# Mutating a minibinder against a cupin domain

The target is a cupin domain-containing protein from a Chloroflexota bacterium.

Target sequence: MANAIRLSEFKEFDARRPVSKLLYDSDKCRLVLFCLEPGQEISPHTSTSEVVFYGVDGECTVLVGDDTVSLQQQTIVTCPPNLPHGIKTVTRAVVMAVIAPRP

Starting minibinder: VNVSEEELLDELERLYREKYKGDPLEFYVAFNAFADYAEENGVDTSGLDANEINQAEDRREALREAAREAYREAAR

In silico complex, binder last:
């Protein structure tokens, strides 16, 4: 219980682009919060890290490899290393990404 | 505009090195920090596309060139 992070304090949106906030940064992992308005996206890309997406608010779709998966509140979607991943909104959405190991 | 082009690019470089450690998802953190700095100093960044820049062959250089273009528009 040394450090608690309240996600509601990091929610911020911008009509021009996704808003991303670094929640946690260590030698082992990073946590990033994405706040997206409808029509915004995080374009697909790959990395050597495993990525875990957690749906905080609203609904989006997550690309994992060739699959498209719905991410709603309290939903987890995992992406193995070296597979494409990205986010597209369905509604205004808040998504947390866990990136591990740190690249 | 409250910065020179050199000052804008120097701060971009500092933010990029601090925020981006090698995962493309981290680029958005660096981009947002840079955009905030630029706009605080009178450089409009609304025309910059983080997704397009993040997918460029040389991400860092693409961001630098986008910053130069935004500066030139603001200084016009």
């Amino acid at each position: 219980m040394a450090n608690a992070i309240r996600l509601s304090e990091f929610k911020e949106f911008d009509a021009r682009r996704p808003v991303s906030k670094l929640l946690y940064d260590s030698d082992k992992c990073r946590l990033v919060l994405f706040c997206l308005e409808p029509g915004q996206e995080i374009s697909p890309h790959t990395s050597t890290s495993e990525v875990v997406f957690y749906g905080v608010d609203g609904e989006c779709t997550v690309l994992v490899g060739d699959d498209t998966v719905s991410l709603q509140q309290q939903t987890i979607v995992t992406c193995p290393p070296n597979l494409p991943h990205g986010i597209k909104t369905v509604t205004r959405a808040v998504v947390m990404a866990v990136i591990a190991p740190r690249p | 505009v409250n910065v020179s082009e050199e000052e804008l690019l120097d701060e971009l470089e500092r933010l990029y090195r601090e925020k981006y450690k090698g995962d493309p998802l981290e680029f958005y953190v660096a981009f947002n920090a840079f955009a905030d700095y630029a706009e605080e100093n009178g450089v409009d960044t609304s025309g910059l596309d983080a997704n397009e820049i993040n997918q460029a062959e040389d991400r860092r250089e693409a961001l630098r060139e986008a910053a130069r273009e935004a500066y030139r528009e603001a200084a016009r």

All structures and binding changes here are computed predictions, not measurements.

## Helix 2 and the loop before it

Q: How does a binder with p.Asp23Gln compare with the starting design?

A: Its predicted binding is about the same. In this loop, Asp23 hydrogen-bonds to target Ser47 and rests against Ile99 and Pro103. The longer glutamine keeps these contacts and also bonds to Thr48 and Ser49, without evident benefit. The start remains the working design.

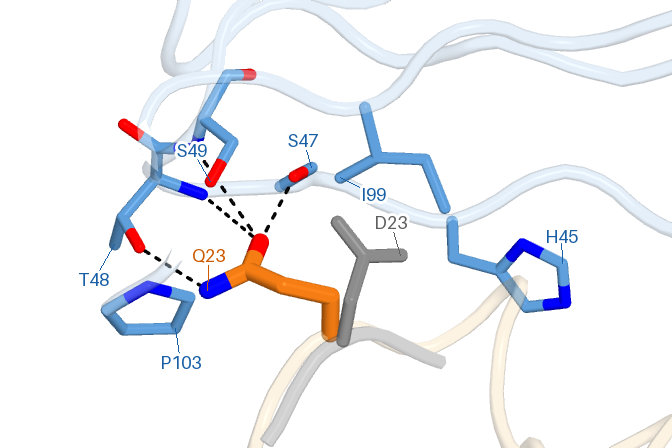
p.Asp23Gln near target Ser47, Thr48 and Ser49, with the old side chain gray, the new one orange and target residues blue. In every panel, a dashed line is a polar contact in that particular model; the text counts only contacts that most of the models share.

Q: Would the binder bind better or worse after p.Asp23Lys?

A: Worse, the prediction suggests, and the variant cannot be placed reliably. Aspartate and glutamine can both accept a hydrogen bond from target Ser47. Lysine's charged tip only donates, which may explain the difference.

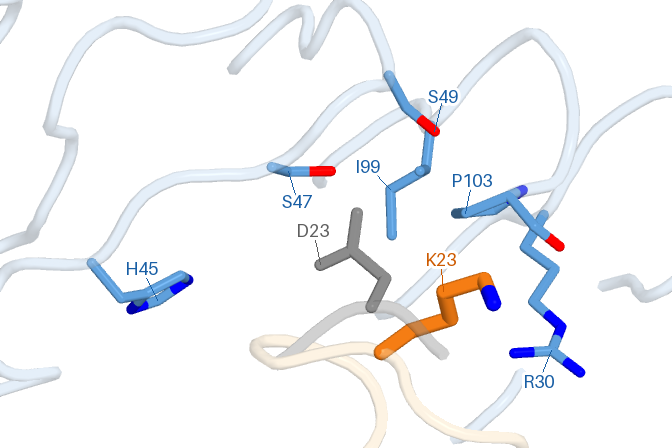
p.Asp23Lys with target Ser47, Ile99 and Pro103.

Q: Is p.Asn32Asp good or bad for binding?

A: Bad, as modelled. Asn32, in helix 2, hydrogen-bonds to target Ser20 and the Pro18 backbone. Aspartate keeps Ser20, loses Pro18 and forms a salt bridge with Arg17, while binder Thr45 loses its bonds to that arginine. The new charge may draw Arg17 away from a more useful partner.

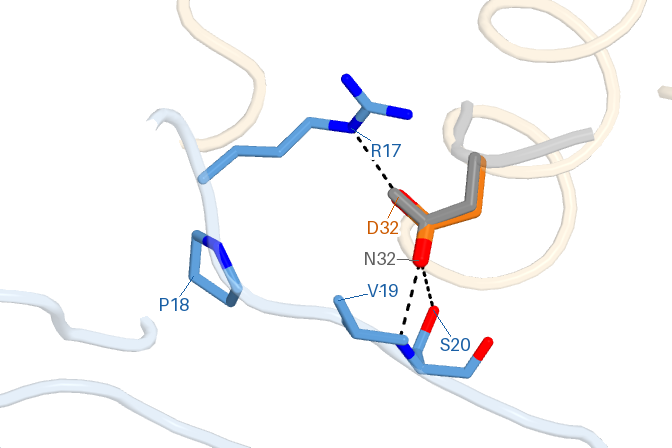
p.Asn32Asp with target Arg17, Pro18 and Ser20.

Q: Does p.Val29His reduce affinity for the target?

A: Yes, predicted affinity falls sharply, and the binding mode becomes uncertain. Val29, also in helix 2, fits against Ser20 and Val32 on the target's strands. A larger, polar ring probably cannot fit that space.

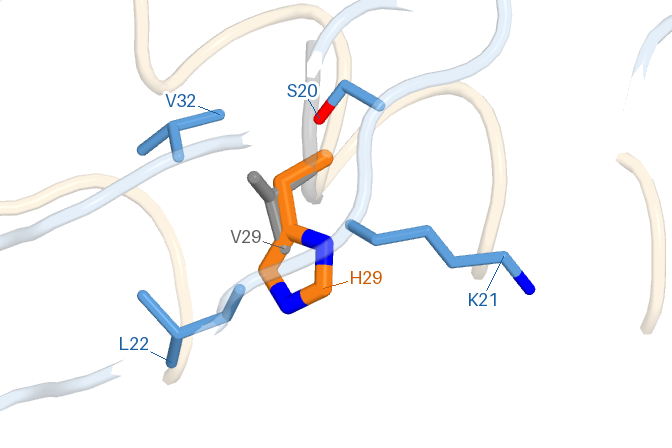
p.Val29His with target Ser20, Leu22 and Val32.

## Around helices 3 and 1

Q: How would binding shift if the binder took on p.Leu48Asp?

A: It is predicted to weaken greatly, with no dependable placement. Leu48, in the loop before helix 3, only grazes target Arg17, so its contacts do not explain the loss. It may support the binder's own fold, a role ill suited to a charged residue.

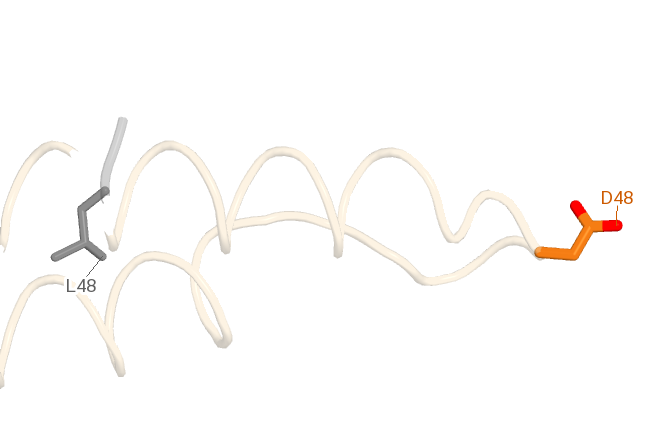
p.Leu48Asp laid onto the earlier design's pose, with no target residue close enough to draw.

Q: How does p.Asn51Ala compare with the working design?

A: It is expected to bind far less well, and its position on the target is unclear. From helix 3, Asn51 hydrogen-bonds to the backbone of target Glu41 and Ser43. Alanine's methyl group cannot make these bonds, which probably anchor the helix.

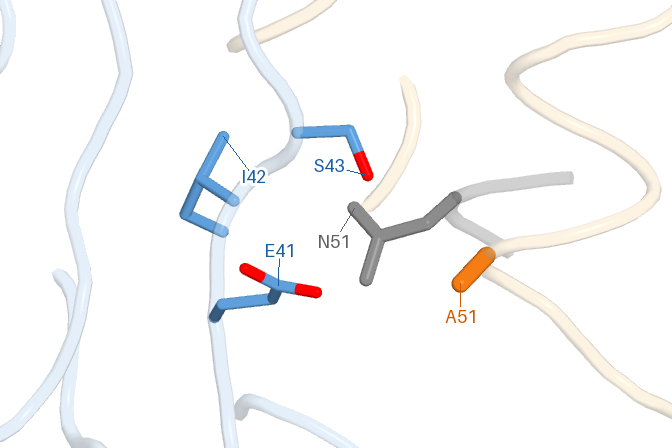
p.Asn51Ala with target Glu41, Ile42 and Ser43.

Q: Would binding be better or worse after p.Lys19Phe?

A: Better, by prediction. This helix 1 residue keeps its backbone hydrogen bond to target Arg30, and the new ring lies against Leu22. Binder Glu26 also gains contact with target Pro103. Covering a leucine while removing a positive charge near an arginine plausibly helps. This variant becomes the working design.

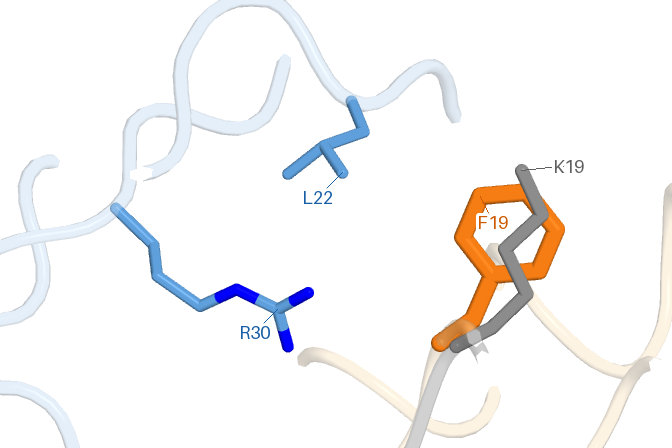
p.Lys19Phe with target Leu22 and Arg30.

## The central contacts and their surroundings

Q: With Phe19 in place, is p.Asp23Gln good or bad for binding?

A: Neither, in the prediction. Glutamine again adds bonds to target Thr48 and Ser49, but contacts disappear elsewhere, including binder Ser46's bond to target Arg16. Gains and losses may cancel, and Asp23 stays.

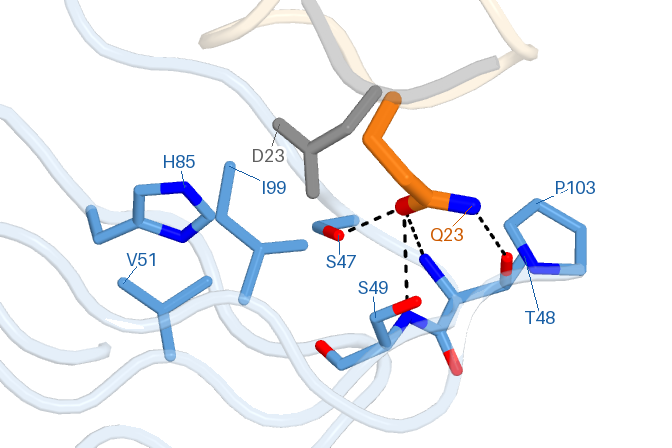
p.Asp23Gln with target Ser47, Thr48, Ser49 and Ile99.

Q: Do p.Asp23Glu, p.Leu25Ala and p.Tyr28Asn together reduce affinity?

A: Yes, computed affinity drops steeply. Glu23 keeps aspartate's contacts and adds a bond to target His45. In helix 2, however, Leu25 fills a pocket of target Phe34, Val51, Phe53, His85 and Ile99, where alanine reaches only Phe34. Tyr28 covers target Phe34 and Ile42, which asparagine merely brushes. Lost hydrophobic contact is a likely cause, though the blame cannot be divided.

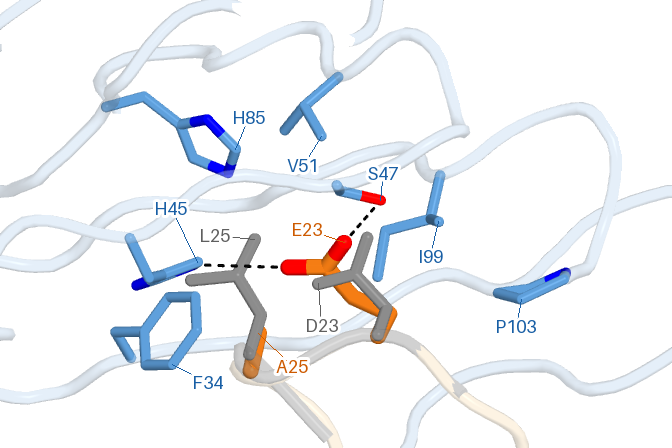
p.Asp23Glu and p.Leu25Ala with target Phe34, His45, Ser47 and Ile99.

Q: How would binding shift with p.Gly22Glu, p.Leu25Val and p.Asn51Phe?

A: It would likely weaken greatly, and the modelled complex is unreliable. Gly22, a loop residue skimming target Pro103, gains bulk and charge. Valine shortens the pocket side chain, and phenylalanine cannot make Asn51's hydrogen bonds. Any of these could contribute.

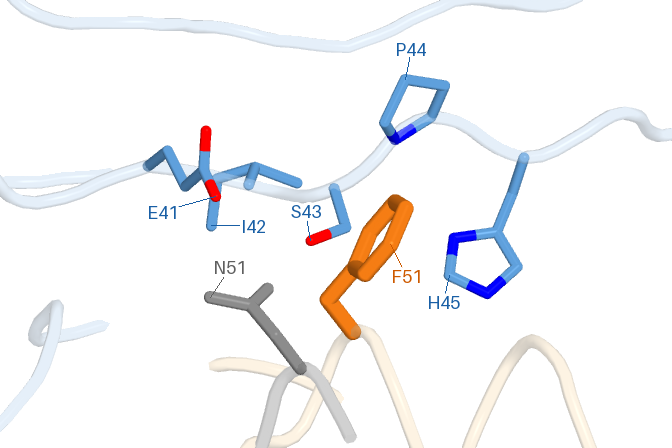
p.Asn51Phe laid onto the earlier design's pose, with target Glu41, Ile42 and Ser43.

Q: How does p.Asn32Ser compare with the working design?

A: It probably matches it in predicted binding. Serine keeps the bond to the target's Ser20 backbone but loses Pro18, while binder Val29 gains contact with target Lys21 and Leu22. The Pro18 bond thus looks dispensable, suggesting that aspartate's trouble here is its charge. Asn32 stays.

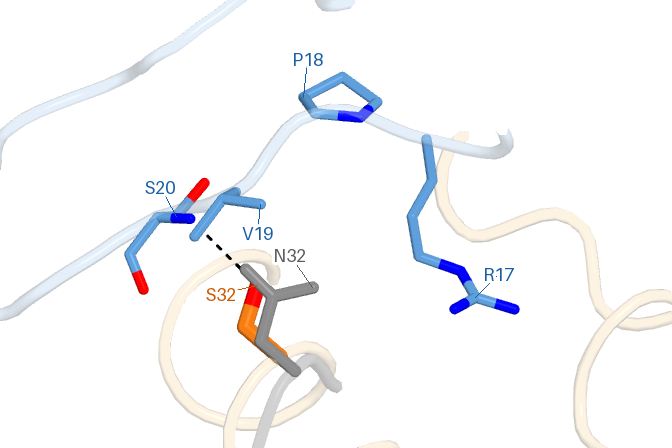
p.Asn32Ser with target Pro18, Val19 and Ser20.

Q: Would binding be better or worse with p.Asp23Gln, p.Asn32Ser and p.Leu63Phe combined?

A: Better, as computed. Gln23 bonds to target Ser47, Thr48 and Ser49, and Ser32 holds the Ser20 backbone. Position 63, in helix 4, has no stable target contact before or after. The first two mutations are neutral singly, so Phe63 may act through the fold, or the combination may matter; no variant tests Phe63 alone. All three enter the working design.

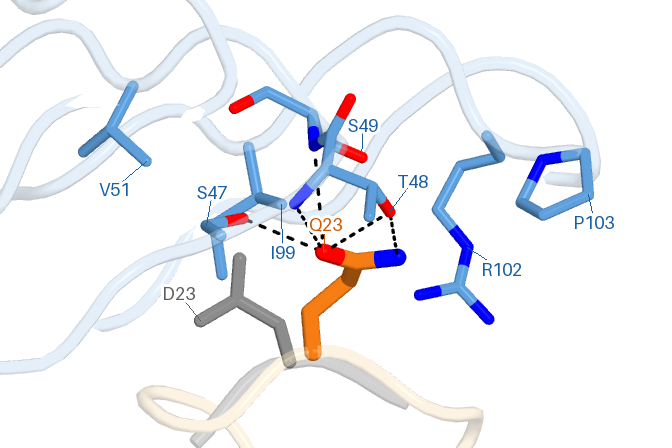
p.Asp23Gln with target Ser47, Thr48, Ser49 and Ile99.

Q: Is p.Ala56Pro good or bad for binding?

A: Neither, the model suggests. In this loop after helix 3, neither residue makes lasting contact with the target. Binder Asn54 gains contact with target His45 as Leu25 loses it, apparently an even exchange. Ala56 stays.

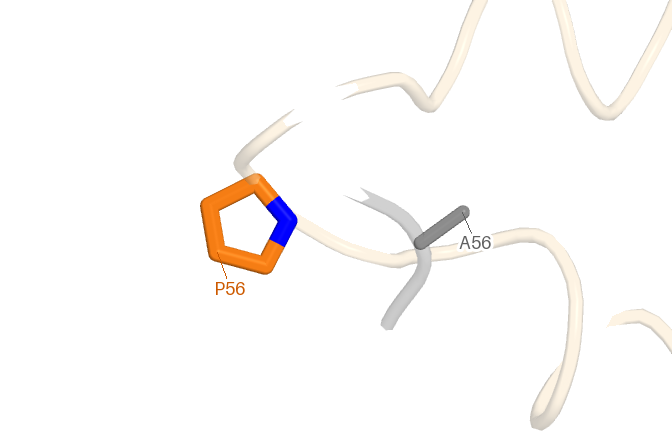
p.Ala56Pro with the old binder laid onto the new pose and no target residue close enough to draw.

## The pocket and its rim

Q: Does p.Leu25Val alone reduce affinity?

A: Yes, modelled affinity decreases. Valine still touches target Phe34, His45 and Ile99, and its backbone bonds to His45, but it no longer reaches Val51, Phe53 or His85. The pocket seems to need leucine's length as well as its hydrophobicity.

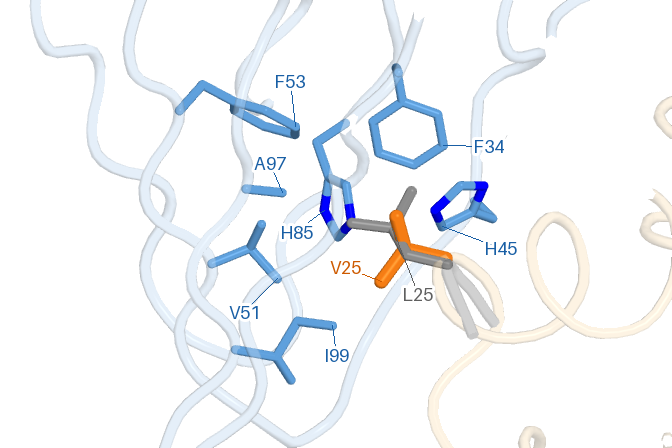
p.Leu25Val with target Phe34, Val51, Phe53, His85 and Ile99.

Q: How would binding shift after the reversal p.Gln23Asp?

A: It is not expected to shift appreciably. Aspartate gives up target Thr48 and Ser49, keeps Ser47 and Ile99, and regains Pro103. Glutamine's extra bonds again seem to count for little, though the working design keeps Gln23.

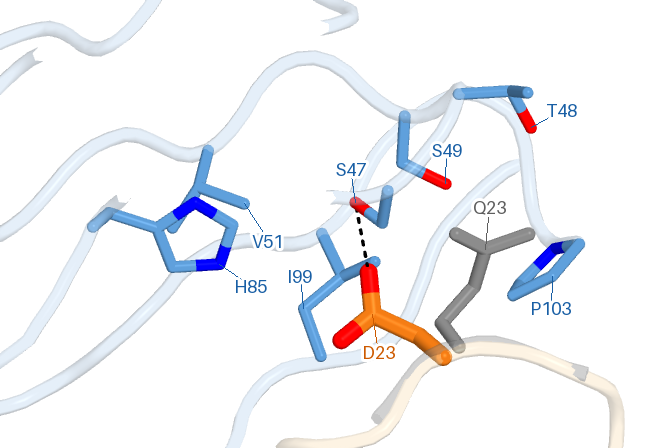
p.Gln23Asp with target Ser47, Thr48, Ser49 and Pro103.

Q: How does p.Lys21Thr compare with the working design?

A: It is predicted to bind more strongly. The binder's Lys21, in the loop before helix 2, lies against target Arg102, pairing like charges. Short, neutral threonine only skims Arg30, Arg102 and Pro103, probably easing repulsion. Binder Gln23 also trades bonds to target Thr48 and the Ser49 backbone for one to His85. Thr21 joins the working design.

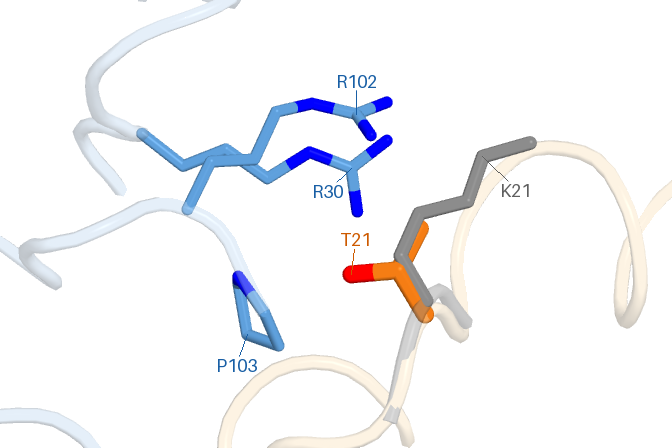
p.Lys21Thr with target Arg30, Arg102 and Pro103.

## The target loops around Ser43 and Arg16

Q: Would binding be better or worse after p.Asn51Ser?

A: Much worse, by prediction. Serine still hydrogen-bonds to target Ser43 but loses the backbone bonds to Glu41 and Ser43, and binder Gln55 slips off Ser43. As with alanine, the missing amide is the likely reason; a short hydroxyl seems no substitute.

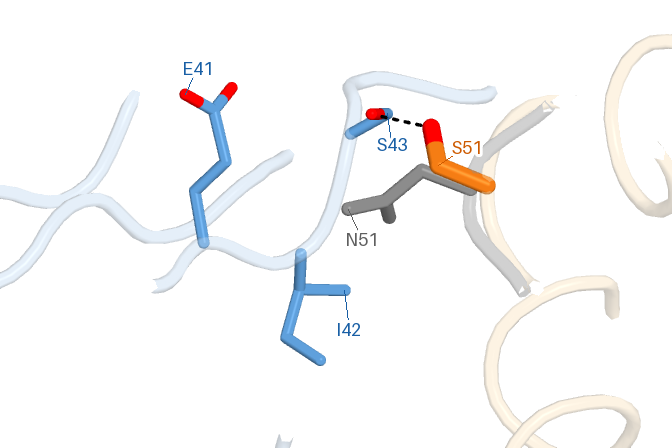
p.Asn51Ser with target Glu41, Ile42 and Ser43.

Q: Are p.Tyr28Trp, p.Thr45Trp and p.Asn51Lys together good or bad for binding?

A: Bad, as predicted. Trp28 keeps target Phe34 and Ile42 and adds Pro18 and Ser43. Trp45, in the loop after helix 2, retains only its backbone bond to target Arg17, while Lys51 touches Ser43 without asparagine's bonds. Binder Asp44 and Ser46 also release target Arg16. The polar losses may outweigh the added packing, but no mutation is isolated.

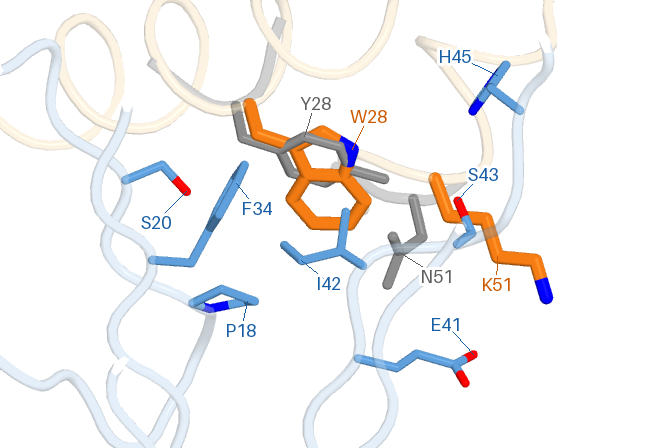
p.Tyr28Trp and p.Asn51Lys with target Pro18, Phe34, Ile42 and Ser43.

Q: Do p.Ala35Gly, p.Glu39Leu and p.Asp44Pro together reduce affinity?

A: Yes, predicted affinity falls a long way. Glu39 in helix 2 and Asp44 in the following loop form salt bridges with target Arg16, and both vanish, as does binder Ser46's bond to it. Position 35 only grazes target Arg17 either way, though glycine may loosen the helix. Losing the grip on Arg16 is a plausible cause, but the three effects cannot be separated.

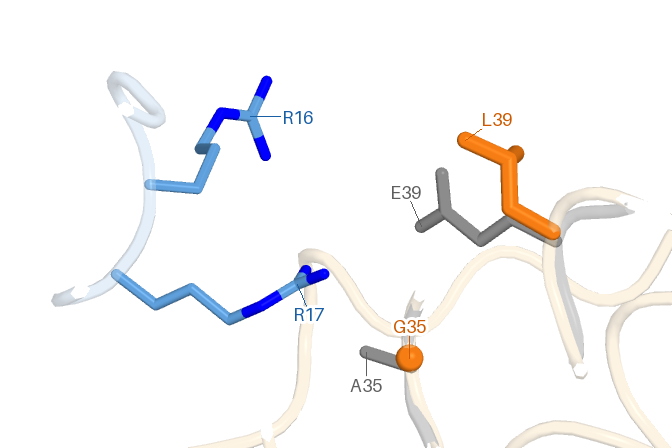
p.Glu39Leu and p.Ala35Gly with target Arg16 and Arg17.

## The whole interface

The best design carries p.Lys19Phe, p.Lys21Thr, p.Asp23Gln, p.Asn32Ser and p.Leu63Phe. Its interface is modelled with confidence, and its predicted binding is far better than the start's.

Final sequence: VNVSEEELLDELERLYREFYTGQPLEFYVAFSAFADYAEENGVDTSGLDANEINQAEDRREAFREAAREAYREAAR

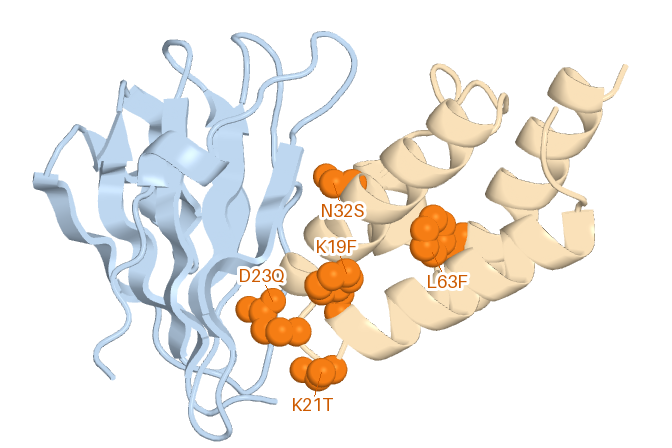
The final complex, with the target pale blue, the binder pale orange and side chains that differ from the start as orange spheres.

The predictions favor a hydrophobic center on helix 2: leucine at 25 reaching into the pocket of target Phe34, Val51 and Phe53, a compact valine at 29, and probably an aromatic ring at 28 over target Phe34 and Ile42. Phenylalanine at 19 extends this surface to target Leu22.

Among polar contacts, they favor asparagine at 51 for the target's Glu41 and Ser43 backbone, aspartate or glutamine at 23 for target Ser47, and neutral asparagine or serine at 32 for target Ser20. Acidic residues at 39 and 44 and threonine at 45 appear to suit target Arg16 and Arg17, though they are changed only in groups.

They disfavor lysine at 19, 21 and 23, on the side facing target Arg30 and Arg102, along with aspartate at 32 or 48, histidine at 29, and shorter side chains at 25 or 51. Extra hydrogen bonds alone do not ensure a predicted gain against this target.